Interviewer: The target is a CYTH domain-containing protein from Actinomycetes, and the binder is a 66-residue minibinder. These are the two starting sequences.

Target: MASELSSNDQEVEAKYRVGDLDQLIAALGGQGVVLSGPSVQDDQAYAPVGWSYGMSKIGVTFARLRTEQGQHLFTVKKPIDNEMACLEHESVISDRDAMHAALVTMGWAPTVRIRKERRSGSWNGVSVCVDVVDQLGAFVEVERVVRTAQSGERVQAELDGLVRSLGVDVERVSDTYDSLIRNLSAAEV

Starting binder: MDRPLREYTVDELIDFVDELPPNNRAFFDGYLREFGLTRDGEDAPDDDELKDALVDAFEIYIDFFN

Designer: Every structure, contact and verdict on binding here comes from computation; nothing has been measured in a laboratory.

Interviewer: The first round joins two mutations on the binder's helix 2, F27Y + F35H. F27 packs against the target's G161 and L162, and F35 against E153, R154 and A157. Does the pair make this a better binder?

Designer: No, a much worse one, by prediction. The model no longer places the binder with any confidence, so there are no new contacts to read. Both changes add polarity to greasy side chains, which probably hurts, but the round can't say which matters more. The template stays as it was.

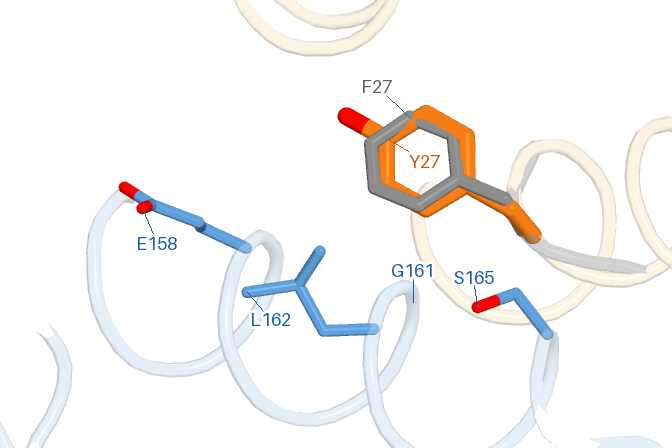
F27Y, gray to orange, laid onto the earlier pose, with the target's E158, G161, L162 and S165 in blue. These views use one predicted model apiece and draw its polar contacts as dashes; only those that persist from model to model count as bonds in the text.

Interviewer: Next is F27T + D63L. F27 is as before, while D63, on helix 3, only grazes the target's N124. Would this make the binder better?

Designer: Probably not; it is predicted to look far worse, and again the pose can't be trusted. Threonine is much smaller than phenylalanine and would likely leave G161 and L162 poorly covered. D63L may contribute too. The template is unchanged.

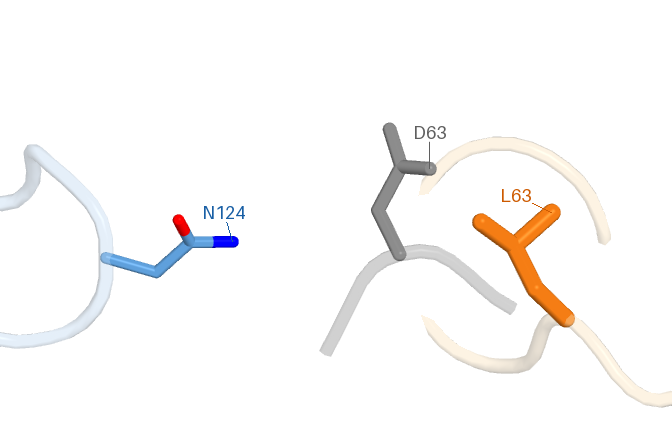
D63L laid onto the earlier pose, beside the target's N124.

Interviewer: Now F27L + E34K. E34, on helix 2, packs on the target's Q156 and A157 and forms a salt bridge with R172, though it also sits near D160, another acid. Is an increase in affinity expected?

Designer: No; a large decrease is expected, with no reliable placement. Lysine brings a positive charge to where the glutamate paired with R172, so repulsion is a plausible cause. F27L also removes an aromatic ring, and the two effects can't be separated. The template stands.

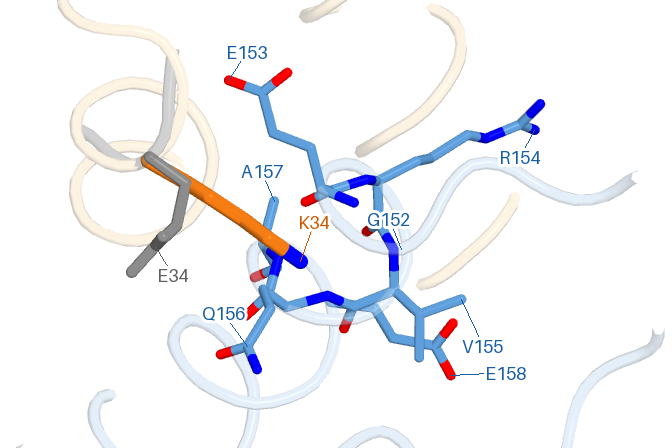
E34K laid onto the earlier pose, near the target's Q156, A157 and neighboring residues.

Interviewer: A triple follows: F27L + D63L + F65R. F65, on helix 3, packs on the target's Q31, W123, L162 and S165. Does it make a better binder?

Designer: No, a far worse one in the predictions, and the modelled pose is unreliable. The likeliest strain is F65R, which puts a charge where an aromatic ring met W123 and L162, but three changes at once leave that unproven. The template is kept.

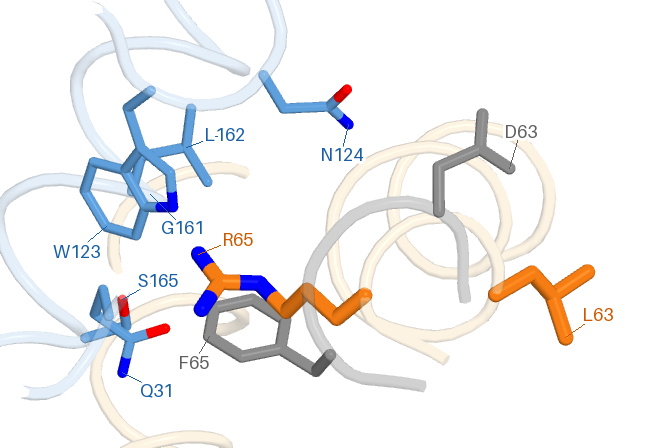
F65R and D63L laid onto the earlier pose, with the target's W123, N124 and L162 among the residues drawn.

Interviewer: Then A26T + F35Y, both on helix 2. A26 packs on the target's R164, and F35 on E153, R154 and A157. Would that improve the binder?

Designer: Probably not; it is predicted to be much worse, and the binder's position becomes uncertain. Threonine is bulkier than alanine, which may crowd the spot near R164, while tyrosine adds a polar group at 35. Either could be responsible. The template remains.

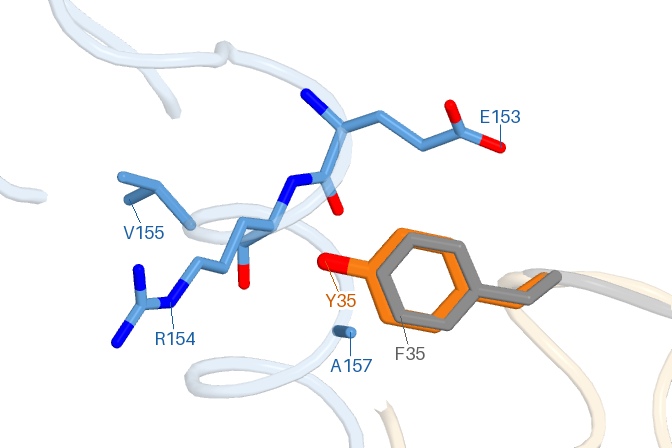
F35Y laid onto the earlier pose, near the target's E153, R154 and A157.

Interviewer: Moving to helix 3: A53I + I60V. A53 has no lasting contact with the target, and I60 packs on E158. Is the affinity expected to rise?

Designer: Yes, an increase is expected. V60 still packs on E158, and I53 now just reaches R154. Those contacts are too similar to the old ones to explain the gain, and the round doesn't show which mutation brings it. Both carry forward into the new template.

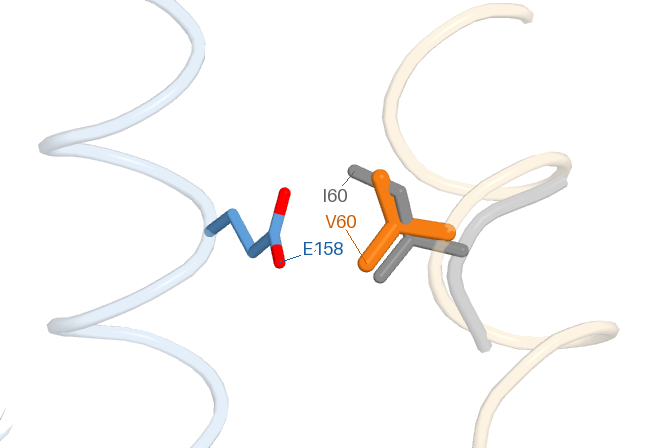
I60V beside the target's E158.

Interviewer: On that template, F27Y + V60H. F27 still covers G161 and L162, and V60 packs on E158. Does this make a better binder?

Designer: No, a much worse one, according to the model, which can't settle on a pose. Tyrosine keeps the ring but adds a hydroxyl beside L162, and histidine replaces a small greasy side chain with a larger polar one. Either might be at fault. The template holds.

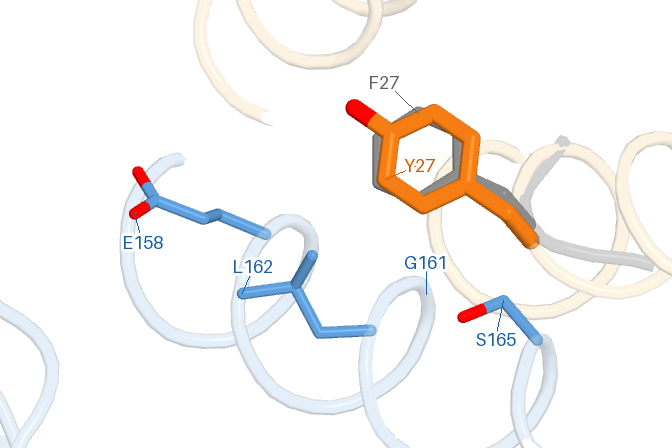
F27Y laid onto the earlier pose, facing the target's G161 and L162.

Interviewer: Now two neighbors near the end of helix 3, F64Y + F65I. F64 packs on the target's W123, N124, V126 and L162; F65 packs on W123, L162 and S165. Would the binder be better?

Designer: Probably not; it is expected to be far worse, with no dependable pose. F64Y adds polarity against a largely greasy patch, and F65I gives up an aromatic ring near W123. The changes are modest in size, yet the pair fails in the model. The template stays.

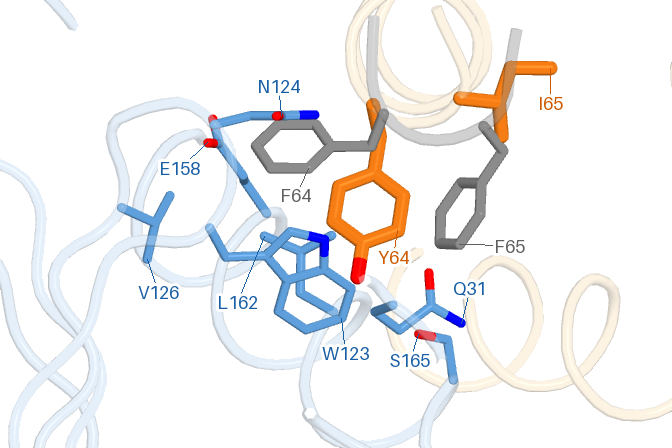
F64Y and F65I laid onto the earlier pose, around the target's W123, V126 and L162.

Interviewer: Next, Y31K on helix 2 with F64N on helix 3. Y31 packs on the target's A157 and E158, and F64 is as just described. Is an increase expected?

Designer: No; a large decrease is expected, and the predicted placement is lost. Asparagine is small and polar, a poor substitute for a ring against W123, V126 and L162. Lysine could in principle suit E158's negative charge, but no benefit shows in this pairing. The template is unchanged.

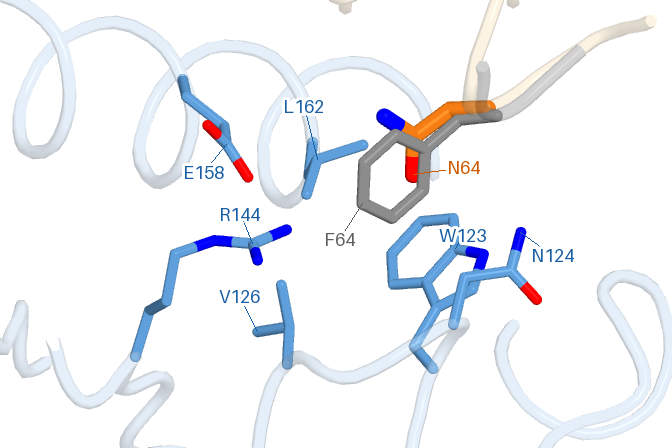
F64N laid onto the earlier pose, near the target's W123, V126 and L162.

Interviewer: Back to helix 2 for E34V + F35Y. E34 packs on Q156 and A157 and has its salt bridge with R172; F35 touches E153, R154 and A157. Does this make a better binder?

Designer: Yes, it does, by prediction. V34 packs on Q156, A157 and D160, and Y35 keeps E153 and A157 but not R154. The salt bridge goes, but so does a negative charge close to D160, which may be part of the gain. The two mutations aren't separated. Both join the template.

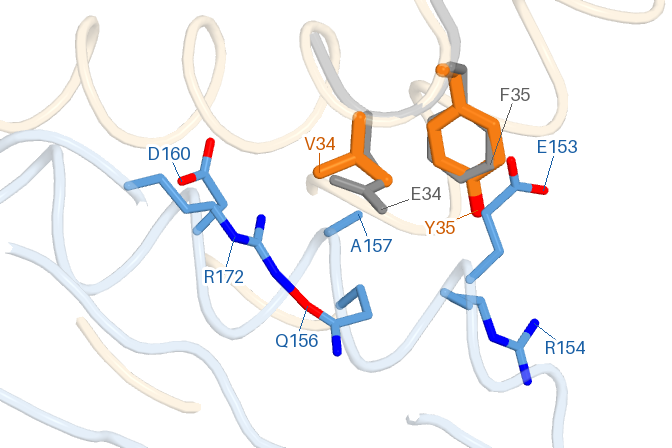
E34V and F35Y beside the target's Q156, A157, D160 and R172.

Interviewer: Building on that, V34I + D56N. V34 has the contacts you just gave, and D56, on helix 3, packs on R154 and forms a salt bridge with it. Would this help?

Designer: Probably not; it looks much worse in the predictions, and the pose is no longer credible. Asparagine has no charge, so the salt bridge to R154 can't survive, and that is a reasonable suspect. V34I is a small change in size, but it isn't cleared. The template stays.

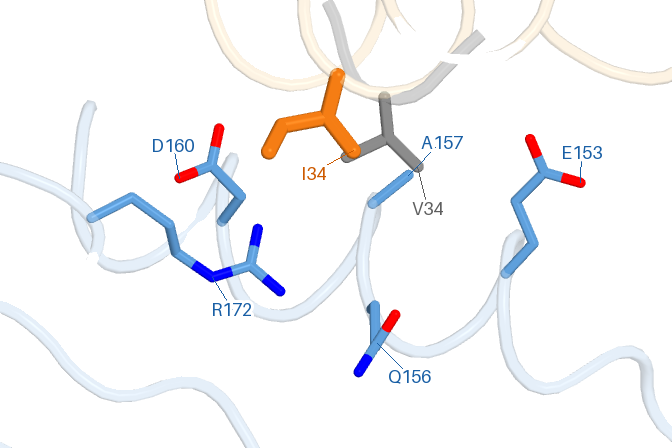
V34I near the target's Q156, A157 and D160.

Interviewer: R33H + F65V is next. R33, on helix 2, lies close to the target's R164, a like charge, while F65 packs on W123, L162 and S165. Is the affinity expected to increase?

Designer: No; a large decrease is expected. Neither H33 nor V65 keeps a stable contact with the target. Losses spread too: D63's backbone hydrogen bond to N124 disappears, and so does F64's packing on V126. Valine is smaller than phenylalanine and has no ring, so it probably fills the space by W123 poorly. The template remains.

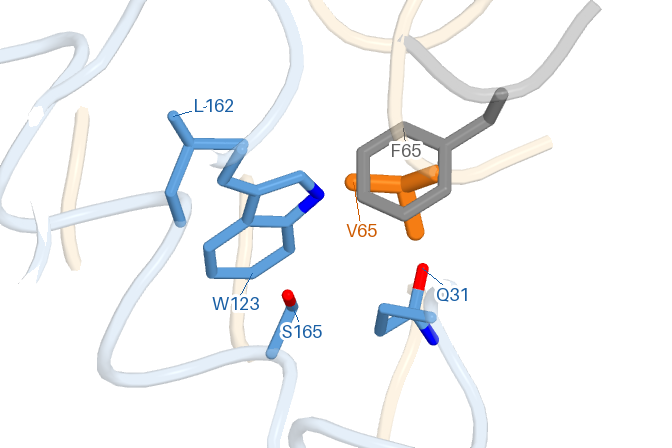
F65V near the target's W123, L162 and S165.

Interviewer: Now three mutations away from the interface: E19D on helix 1, E42S in a loop and N66A at the chain's end. None of the old residues holds a contact with the target. Does the trio make a better binder?

Designer: Yes, it is predicted to. The new residues don't touch the target either, so the contacts don't explain the gain, and nothing shows which mutation matters. All three enter the template.

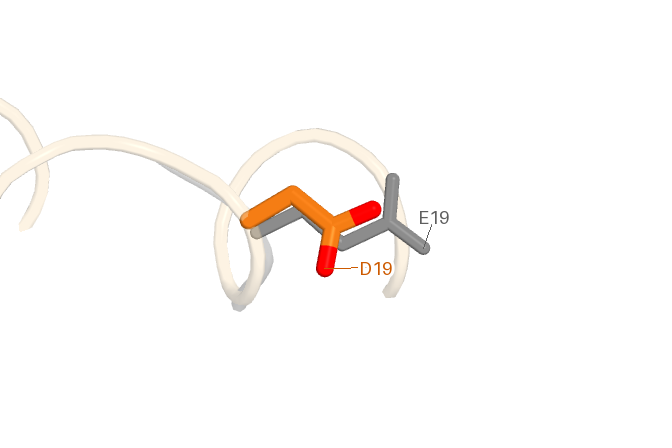
E19D, with no target residue close enough to be drawn.

Interviewer: Another helix 2 set: A26Q + Y31M + R33Y. A26 packs on R164, Y31 on A157 and E158, and R33 is near R164. Would the binder be better?

Designer: Probably not; the model expects it to be far worse and gives no firm pose. Glutamine is much larger than alanine, and methionine lacks tyrosine's ring, so fit may suffer at both places. No single change can be blamed. The template is kept.

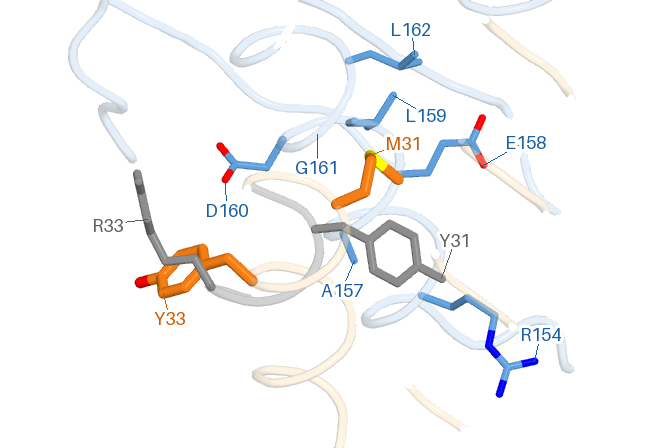
R33Y and Y31M laid onto the earlier pose, near the target's A157, E158 and D160.

Interviewer: Then F27Y + G30E. F27 packs on G161 and L162, while G30 lightly brushes A157, D160, G161 and R164. Is an increase expected?

Designer: No; a large decrease is expected. Here the model moves the binder elsewhere. Y27 packs on V49, G107 and A109 and hydrogen-bonds to V104's backbone; E30 hydrogen-bonds to H100 and packs on H100, V104 and P110. Extra contacts at another site don't rescue the prediction. Glutamate's size and its charge near D160 may disfavor the original site. The template stands.

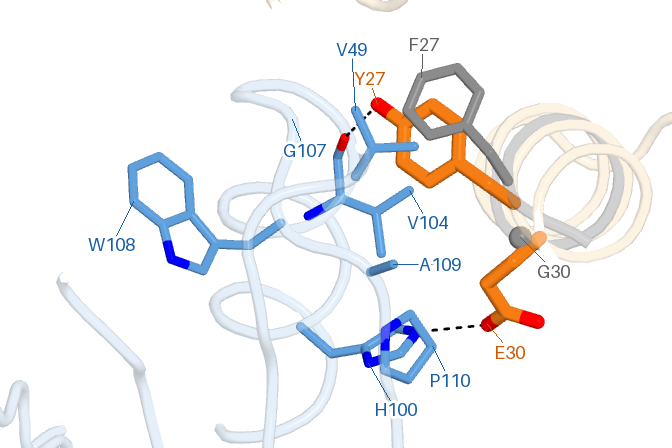
F27Y and G30E in the new pose, with the old binder overlaid and the target's V49, H100, V104 and P110 among the residues drawn.

Interviewer: R33E + F65Q comes next. R33 sits by R164, and F65 packs on W123, L162 and S165. Does swapping the charge make a better binder?

Designer: No, a much worse one, by prediction, with the pose unresolved. Glutamate might have suited R164, but D160 is also nearby, and F65Q puts a polar chain in place of a ring. The second change fits the trouble seen with other replacements at 65. The template stays.

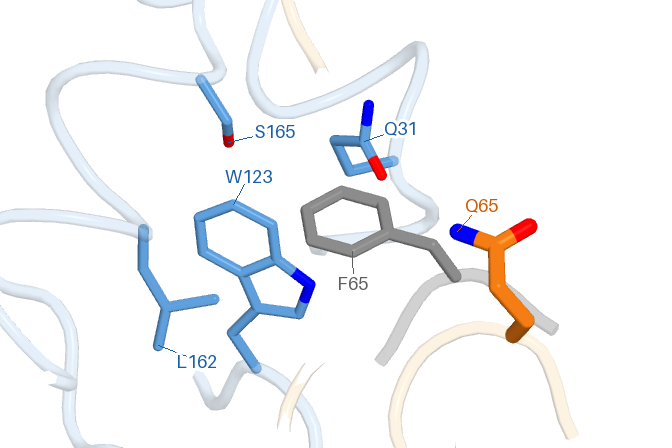
F65Q laid onto the earlier pose, near the target's W123, L162 and S165.

Interviewer: And N23F + F27L, both on helix 2? N23 skims S165, L166 and G167; F27 packs on G161 and L162. Would this be better?

Designer: Probably not; it is predicted to be far worse, without a trustworthy pose. Phenylalanine is much bulkier than asparagine, and leucine again removes the ring at 27. Either could be the cause. The template is unchanged.

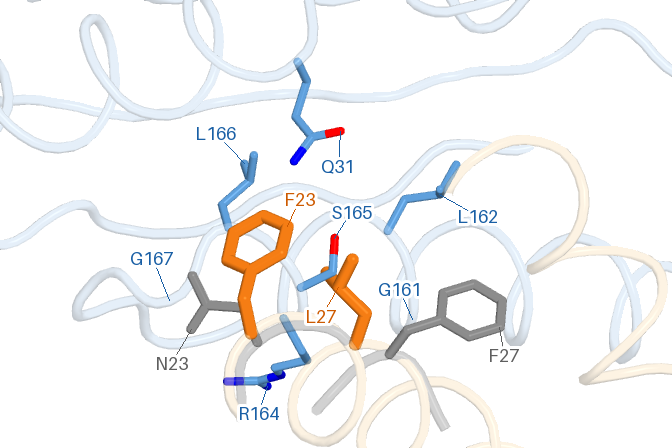
N23F and F27L laid onto the earlier pose, near the target's G161, L162, S165 and L166.

Interviewer: Where does that leave the best design?

Designer: It is the template from the E19D + E42S + N66A round, which also carries A53I, I60V, E34V and F35Y. It is predicted to be far better than the start, with a confident modelled interface.

Final binder: MDRPLREYTVDELIDFVDDLPPNNRAFFDGYLRVYGLTRDGSDAPDDDELKDILVDAFEVYIDFFA

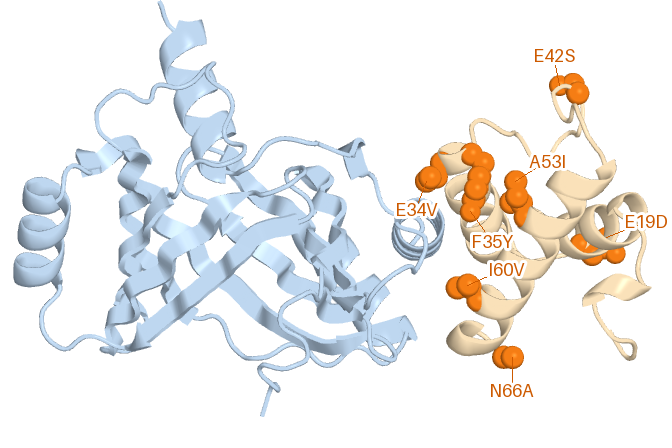
The whole final complex, target pale blue and binder pale orange, with the changed side chains as orange spheres.

Interviewer: So what does this target want from a binder?

Designer: The predictions favor phenylalanine at 27, 64 and 65, covering the target's G161, L162, W123 and V126. Every replacement tried there falls in a losing round, whether polar, charged or simply smaller, though always alongside another mutation. D56 is worth keeping for its salt bridge to R154, with the same caution.

On helix 2, a small greasy residue suits position 34, near A157 and D160; lysine there sits in a failed pair. Position 35 accepts tyrosine alongside V34, though F35Y fails beside A26T. Small residues at 26 and 30, and the existing Y31 and R33, look safest, since every round that changes them fails. Valine serves at 60, against E158.

What to avoid, then, is polarity or charge in the phenylalanine patch, and bulk where helix 2 runs close to the target. Changes away from the interface can also help in the predictions, even when the contacts don't say why.